The target is Mobilization protein from Pusillimonas.

Target sequence: MTNQTQTQPAATEKTRKRLTPAERMQKARDALRKAASDQRRFDTRGKVVLGGFTMGIARSNSSFAQQLLQALNTAKLREQDKEALADFRKELMLICSGHAKAQQNQNVG

Starting antibody Fv, with heavy (HC) and light (LC) chains each numbered sequentially: VH: EVQLVESGGGLVQPGGSLRLSCAASGFTFSSYAMSWVRQAPGKGLEWVSVIFSGGNTYYADSVKGRFTISRHNSKNTLYLQMNSLRAEDTAVYYCARSGYFMSVWGQGTTVTVSS VL: DIVMTQSPSFLSASVGDRVTITCRASQGVDGNVVAWYQQKPGKAPKLLIYADDELESGVPSRFSGSGSGTEFTLTISSLQPEDFATYYCQQHDYSPYTTFGQGTKLEIK

The predicted pose of the binder on its target:
């Protein structure tokens, strides 16, 4: 693309309150960065809600719990993800087994 | 008060068939996974099969294709159909609650496969 | 298949002794997947420990479980006359397929 010197029209008024083109570009970039951050927080909340909903189903449906546990077992989880899910995998195991400890956990407020 | 009582064991020739039953009481049978575990004379424990409350079944490689686990929830009864029996199937067969690990066990029924 | 190897296969001890039985997995297993059973002659096994270190209801507190990865231990802190039995470890690694150790026979010295 050819670089041509851009001539700005002469200002017809001494006092101005308008942003320069460069200032408008920076303000748009800042707004986009904030919108992207807000979108990531919204997405994260959705994942937390889905996780809670999924465990709620598993607690009342042992067939679902067994399928979910099997899916987690076949996944190639990183070590830190295994640690994060350790209590949930244990709870799913107890639900699938019908162990009294699973019912005790469901009653904790 | 939770009880599991196995029955149906006996003496059978190689190639024969036998059906084991396990009568459950004292708990909501339909809510639990149920397993069969066997123990050959003087030997350790060997997992055989599990059926989950949703009906999914799994088998040890040593019995796959020959044994069928099933349940009748309204009768509180677990079954093991054993076909094409071999001498190495000789064992005490235990019914157990649950899958994964076994919290309650029956007293076992003996299967002897011998010419 | 994960092979569970117990040691020792046979152990002679006196009432009051501290007893340790070890179970080694042929490959690393996830947390909360090991159980321990006690079996007396002519009787069915009885669950002692589940999820590596959780004491089953009604089991005396002298029994404890520990370990991770490939090595797991059952400890009896002060042996009682009723503890002479054969002990089995079991792993399931959150799989429907499960394996037992070959057993450790604990006898009176």
């Amino acid at each position: 693309m050819t670089n041509q010197t851009q001539t700005q029209p002469a200002a017809t008024e001494k006092t101005r309150k308008r942003l320069t083109p460069a200032e408008r570009m920076q303000k748009a970039r800042d707004a986009l960065r904030k919108a992207a951050s807000d979108q990531r927080r919204f997405d994260t909340r959705g994942k937390v809600v889905l996780g809670g909903f999924t465990m709620g189903i598993a607690r009342s449906n042992s067939s679902f719990a067994q399928q979910l546990l099997q899916a987690l077992n076949t996944a190639k989880l990183r070590e830190q993800d295994k640690e994060a899910l350790a209590d949930f995998r244990k709870e799913l195991m107890l639900i699938c087994s019908g162990h009294a400890k699973a019912q005790q956990n469901q009653n904790v407020g | 008060e939770v009880q599991l009582v196995e029955s149906g064991g006996g003496l059978v020739q190689p190639g024969g068939s036998l059906r084991l039953s396990c009568a459950a009481s004292g708990f909501t049978f339909s809510s639990y996974a149920m397993s069969w575990v066997r123990q050959a004379p003087g030997k350790g424990l060997e997992w055989v099969s599990v059926i989950f409350s949703g009906g999914n079944t799994y088998y040890a490689d040593s019995v796959k294709g020959r044994f069928t686990i099933s349940r009748h929830n309204s009768k509180n009864t677990l079954y093991l159909q054993m076909n094409s029996l071999r001498a190495e199937d000789t064992a005490v067969y235990y019914c157990a609650r649950s899958g994964y690990f076994m919290s309650v066990w029956g007293q076992g029924t003996t299967v002897t496969v011998s010419s | 298949d994960i092979v569970m190897t117990q040691s020792p296969s046979f152990l002679s001890a006196s009432v009051g002794d501290r007893v340790t039985i070890t179970c080694r997995a042929s490959q690393g297993v996830d947390g909360n997947v090991v159980a321990w059973y006690q079996q007396k002659p002519g009787k069915a096994p009885k669950l002692l420990i589940y999820a590596d270190d959780e004491l089953e209801s009604g089991v005396p507190s002298r029994f404890s479980g520990s370990g991770s990865g490939t090595e797991f231990t059952l400890t009896i802190s002060s042996l009682q006359p009723e503890d002479f039995a054969t002990y089995y470890c079991q792993q399931h690694d959150y799989s429907p397929y499960t394996t037992f150790g070959q057993g450790t026979k604990l006898e009176i010295k």

All structures and binding effects here are predictions; none of these antibodies has been made or assayed.

The first variant is HC G54Q/F101W. HC G54 grazes target S63, and HC F101 rests against target M93, L94 and H99. It comes out behind the starting design in the prediction, so the start remains the reference. The glutamine hydrogen-bonds to target S63, and the tryptophan trades target H99 for S97. Hydrogen bonds lost elsewhere, to target Q70 and S97, may outweigh the gains.

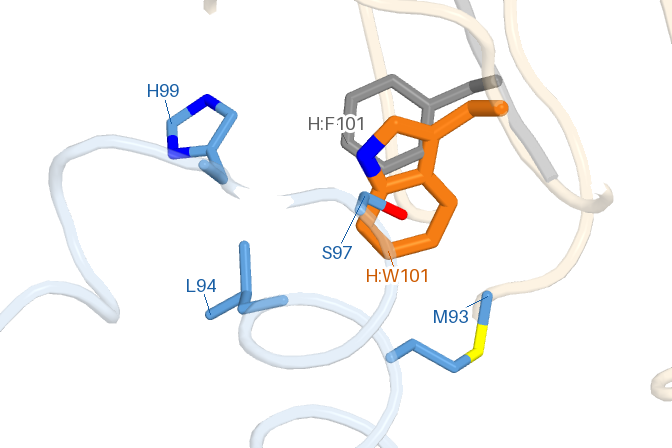
HC F101W beside target M93, L94, S97 and H99, with the old side chain gray, the new one orange and target residues blue. Here and below, any dashes link polar atoms that lie close in one sampled model; the text follows the consensus of the predictions, so the two can differ.

HC F52S/S53R/S98Y is combined with LC Y94L. The HC residues contact target Q66, S62 and S97, respectively, while LC Y94 lies across target L69, R89, K90 and M93. The prediction puts this variant far behind. It cannot be placed reliably, perhaps because two aromatic contacts are removed together.

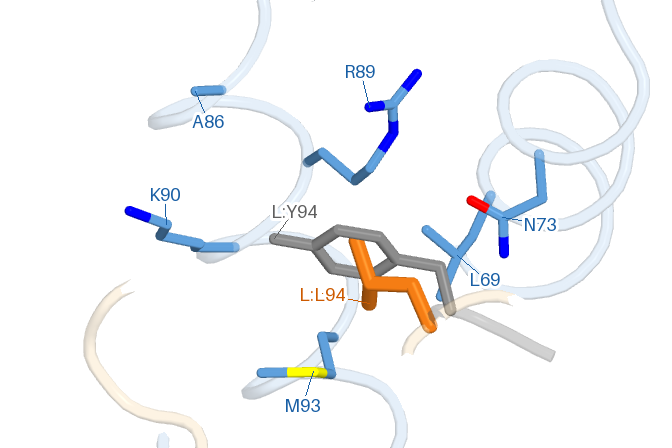
LC Y94L with target L69, R89, K90 and M93.

Next is HC Y58F/S98R with LC Y50H/S95F. HC Y58 hydrogen-bonds to target Q70, HC S98 touches target S97, LC Y50 covers target L94 and H99, and LC S95 skims target N73. This variant falls far behind in the prediction. Its binding geometry is uncertain, so no single change can be blamed.

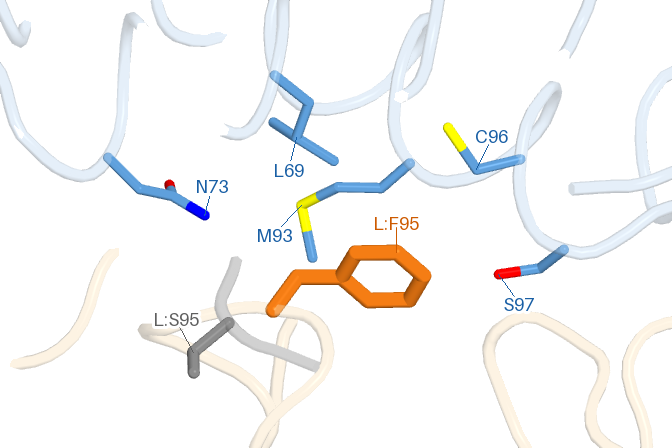
LC S95F with target L69, N73 and M93.

LC H92Q replaces a histidine lying against target M93. The predicted result is far behind the reference, with no dependable binding arrangement. A flexible amide probably cannot replace the flat ring in supporting the methionine or shaping the loop.

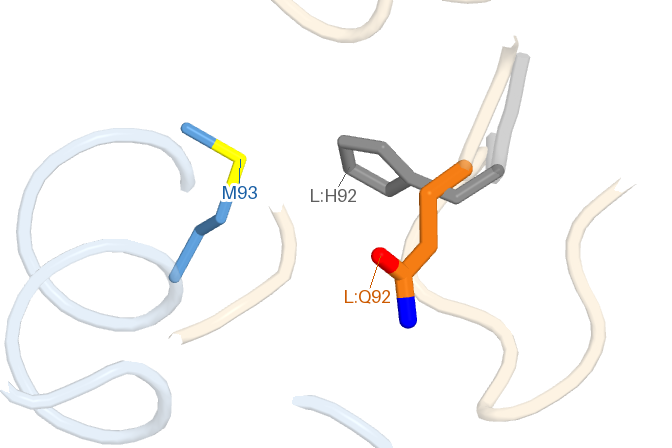
LC H92Q near target M93, overlaid on the reference pose.

HC S103A alters a CDR-H3 residue in marginal contact with target H99. It comes out ahead in the prediction and becomes the reference. The alanine's contact is just as marginal, so contacts do not explain the gain.

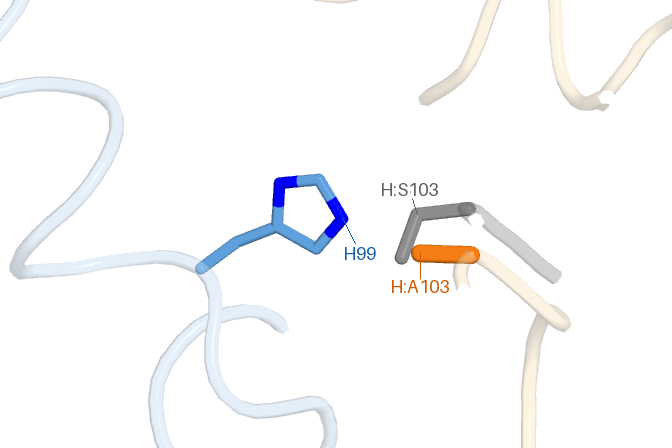
HC S103A beside target H99.

HC G99F adds a ring at a CDR-H3 position that now has no consistent target contact. In the prediction it lands far behind. The complex is poorly defined, possibly because the loop has no room for such a large side chain.

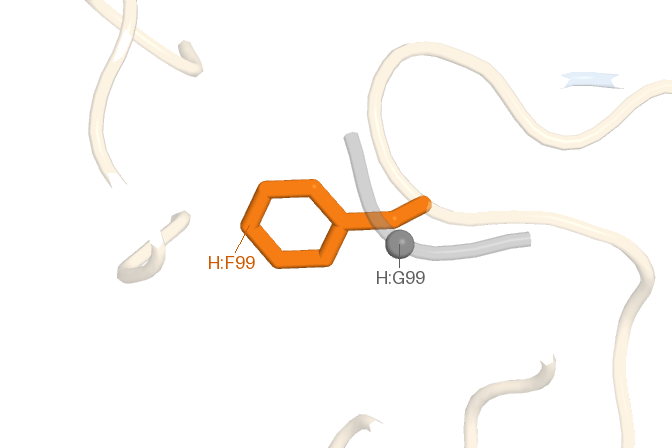
HC G99F, with no target residue close enough to draw.

HC Y32G/F52K/Y100L accompanies LC N32M. HC Y32 lies along target C96 to G98, HC F52 meets target Q66, HC Y100 touches target L69 and C96, and LC N32 touches target K90. The variant trails far behind in the prediction. No reliable pose emerges; removing three rings plausibly strips away too much contact surface.

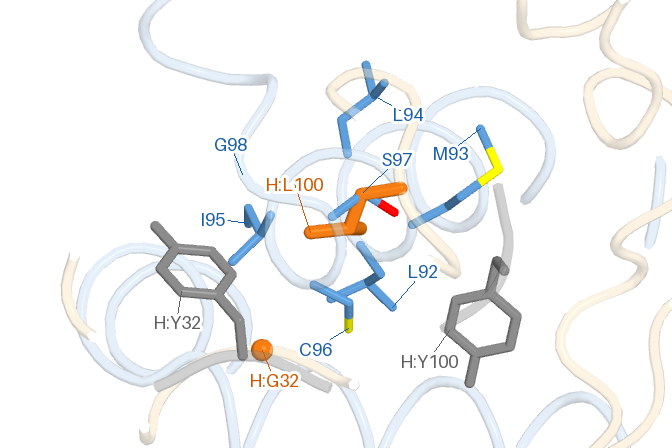
HC Y100L and Y32G near target M93, C96, S97 and G98, overlaid on the reference pose.

HC A33P/F52Y/Y100F is paired with LC Y94W. HC A33 grazes target C96, HC F52 meets target Q66, HC Y100 touches target L69 and C96, and LC Y94 contacts target L69, N73, R89 and M93. The prediction places it ahead, and all four changes enter the reference.

The proline now sits against target Q66 and C96, the tyrosine adds target Q70, and the phenylalanine adds target M93 and S97. The tryptophan occupies a shifted patch of target L72, L77, K82, L85 and R89. Its broad ring likely suits those leucines and the long hydrocarbon stems of lysine and arginine, though the gain belongs to the whole set.

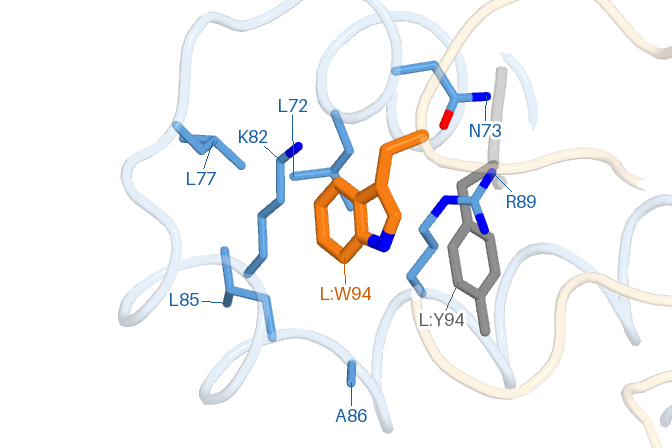
LC Y94W among target L72, L77, K82, L85 and R89, with the old binder overlaid on the new pose.

In HC Y32F/S53K, the original tyrosine lies on target S97 and G98, and the serine hydrogen-bonds to target Q66 through both backbone and side chain. This pair comes out behind in the prediction. Phenylalanine keeps the ring contacts, while lysine reaches target S63 but retains only the backbone bond to Q66. Losing the serine hydroxyl may be the cost.

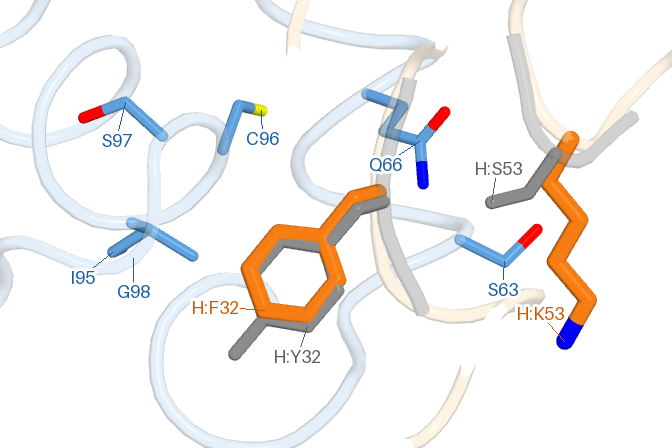
HC Y32F/S53K with target S63, Q66, S97 and G98.

LC N32Y/Y50N/E54L/S95G follows. LC N32 touches target K90, LC E54 forms a salt bridge with it, LC Y50 covers target L94 and H99, and the LC S95 backbone bonds to target N73. The prediction leaves this variant far behind. Its placement is unresolved, with the missing negative charge and LC Y50 ring both plausible causes.

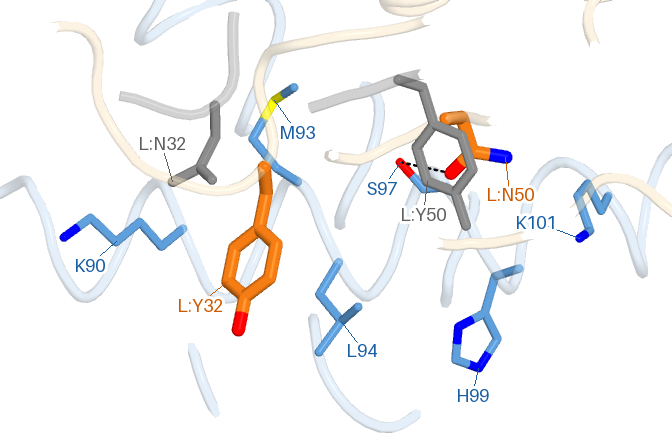
LC N32Y/Y50N with target K90, L94 and H99.

LC P96Y exchanges a CDR-L3 proline resting on target N73 and T74. It finishes behind the reference in the prediction. Tyrosine only brushes target N73, and new LC contacts elsewhere do not compensate, suggesting that the compact proline fits this surface better.

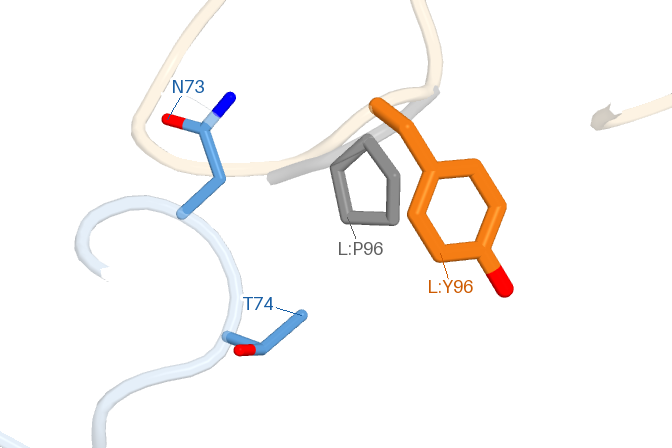
LC P96Y beside target N73 and T74.

HC P33T joins LC N32S; the proline contacts target Q66 and C96, and the asparagine target K90. The pair ends up far behind in the prediction. Serine keeps the lysine contact and threonine hydrogen-bonds to target Q66, but HC S53 loses its bonds to that glutamine and HC N56 its bond to target Q70. The new hydroxyl may compete with an existing polar network.

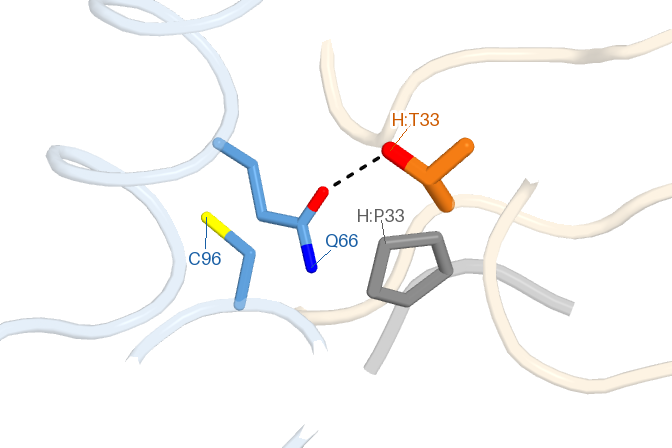
HC P33T with target Q66 and C96.

Another variant combines HC S31Y/Y32W/P33E with LC V33I. This CDR-H1 stretch contacts target S62, Q66 and C96 to G98, while LC V33 skims target R89. Its predicted standing is far behind. Isoleucine gains target K90 and M93, but the backbone bond to target S62 disappears, glutamate scarcely reaches target Q66, and HC F100 leaves target C96 and S97. A bulkier CDR-H1 may unseat the neighboring loop.

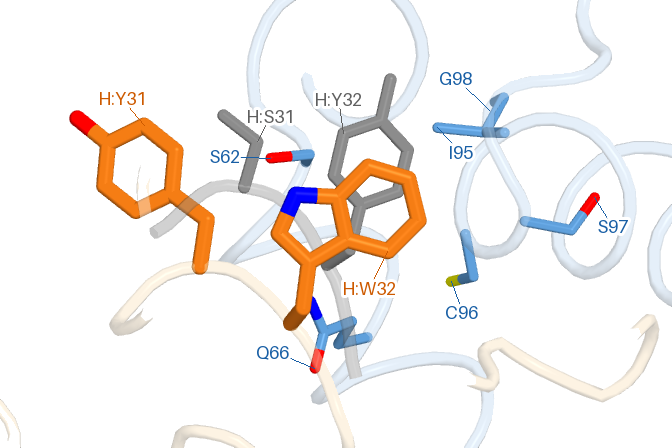
HC S31Y/Y32W with target S62, Q66, S97 and G98.

HC Y52R/S98E replaces a tyrosine against target Q66 and Q70 and a serine that touches target S97 and bonds to the target C96 backbone. The prediction ranks it far behind, without a trustworthy pose. Long, charged side chains probably fit these uncharged patches poorly.

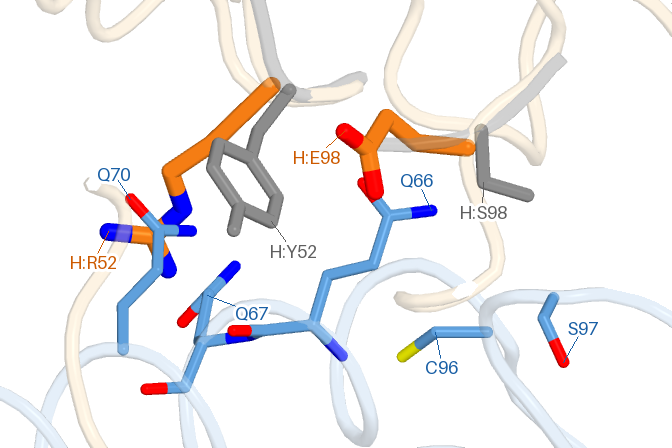
HC Y52R/S98E near target Q66, Q70, C96 and S97, overlaid on the reference pose.

HC P33M/Y52F comes with LC V33A/P96D. The HC pair contacts target Q66, Q70 and C96, LC V33 grazes target R89, and LC P96 rests on target N73 and T74. The combination comes out behind in the prediction. The HC replacements keep their partners and aspartate hydrogen-bonds to target N73, but LC W94 loses target L85. Removing two prolines may loosen the loops.

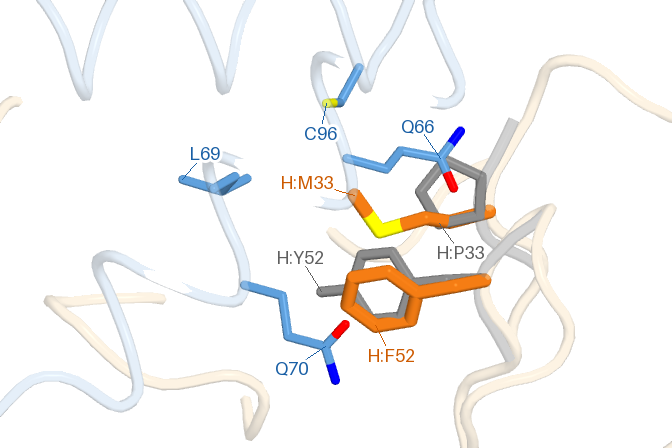
HC P33M/Y52F with target Q66, L69, Q70 and C96.

HC G54L/G99P changes two glycines, neither in consistent contact with the target. This variant moves ahead in the prediction and becomes the reference. Leucine lies against target S63 and Q67, and HC N56 gains a hydrogen bond to target Q67. Proline makes no lasting contact but may stiffen CDR-H3; the two contributions cannot be separated.

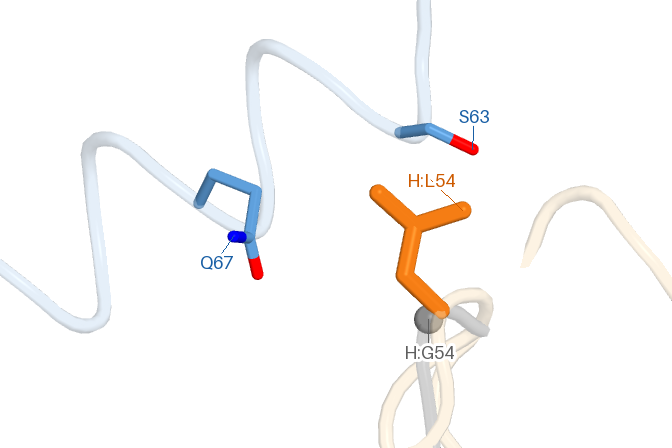
HC G54L beside target S63 and Q67.

HC S53T adds a methyl group to the serine that hydrogen-bonds to target Q66. It comes out about level in the prediction, and the reference stays. Threonine preserves those bonds and also touches target S63, suggesting that the hydroxyl matters more than the extra surface.

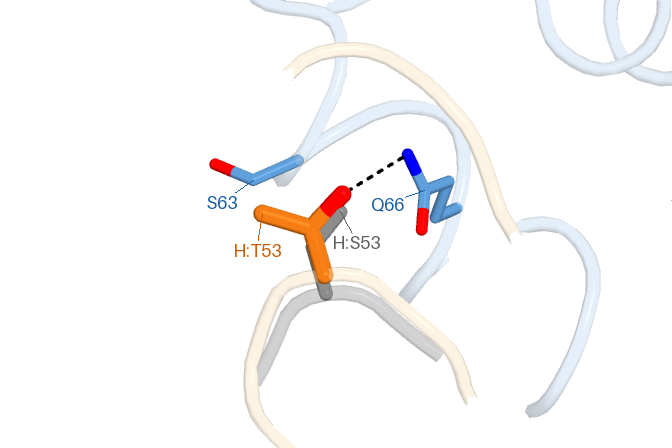
HC S53T beside target S63 and Q66.

The best design carries HC A33P/F52Y/G54L/G99P/Y100F/S103A and LC Y94W. It comes out far ahead of the start in the prediction, with a confidently modelled interface.

Final sequence: VH: EVQLVESGGGLVQPGGSLRLSCAASGFTFSSYPMSWVRQAPGKGLEWVSVIYSLGNTYYADSVKGRFTISRHNSKNTLYLQMNSLRAEDTAVYYCARSPFFMAVWGQGTTVTVSS VL: DIVMTQSPSFLSASVGDRVTITCRASQGVDGNVVAWYQQKPGKAPKLLIYADDELESGVPSRFSGSGSGTEFTLTISSLQPEDFATYYCQQHDWSPYTTFGQGTKLEIK

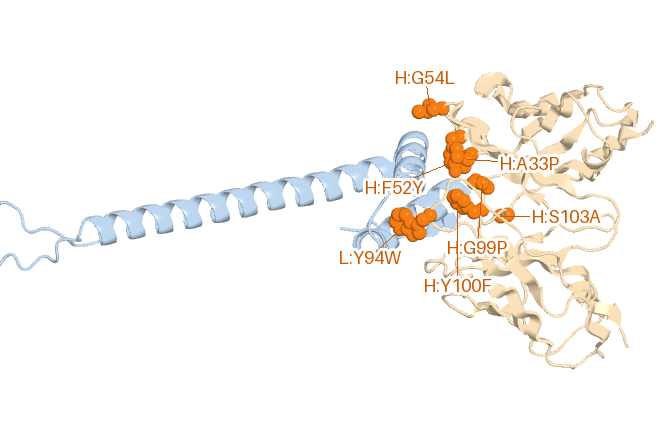
The final complex, with the target pale blue, the binder pale orange and side chains that differ from the start as orange spheres.

Against this target, the predictions favor rings over the hydrophobic surface: HC F100, HC F101 and LC H92 around target M93, LC Y50 on target L94, and LC W94 among target L72, L77 and L85. Along target Q66, Q67 and Q70, they favor a small hydroxyl side chain at HC 53 and hydrogen bonding from HC N56 and Y58, flanked by an aromatic at HC 52 and leucine at HC 54. The preferred design also keeps HC Y32 against target S97 and G98, an acid at LC 54 facing target K90, alanine at HC 103, and prolines at HC 33, HC 99 and LC 96.

Single changes argue against glutamine at LC 92 and large aromatics at HC 99 or LC 96. With less certainty, because the changes come in groups, the predictions also disfavor stripping away interface rings, placing charges at HC 33, 52, 53 or 98, and adding hydrogen bonds at the expense of existing ones.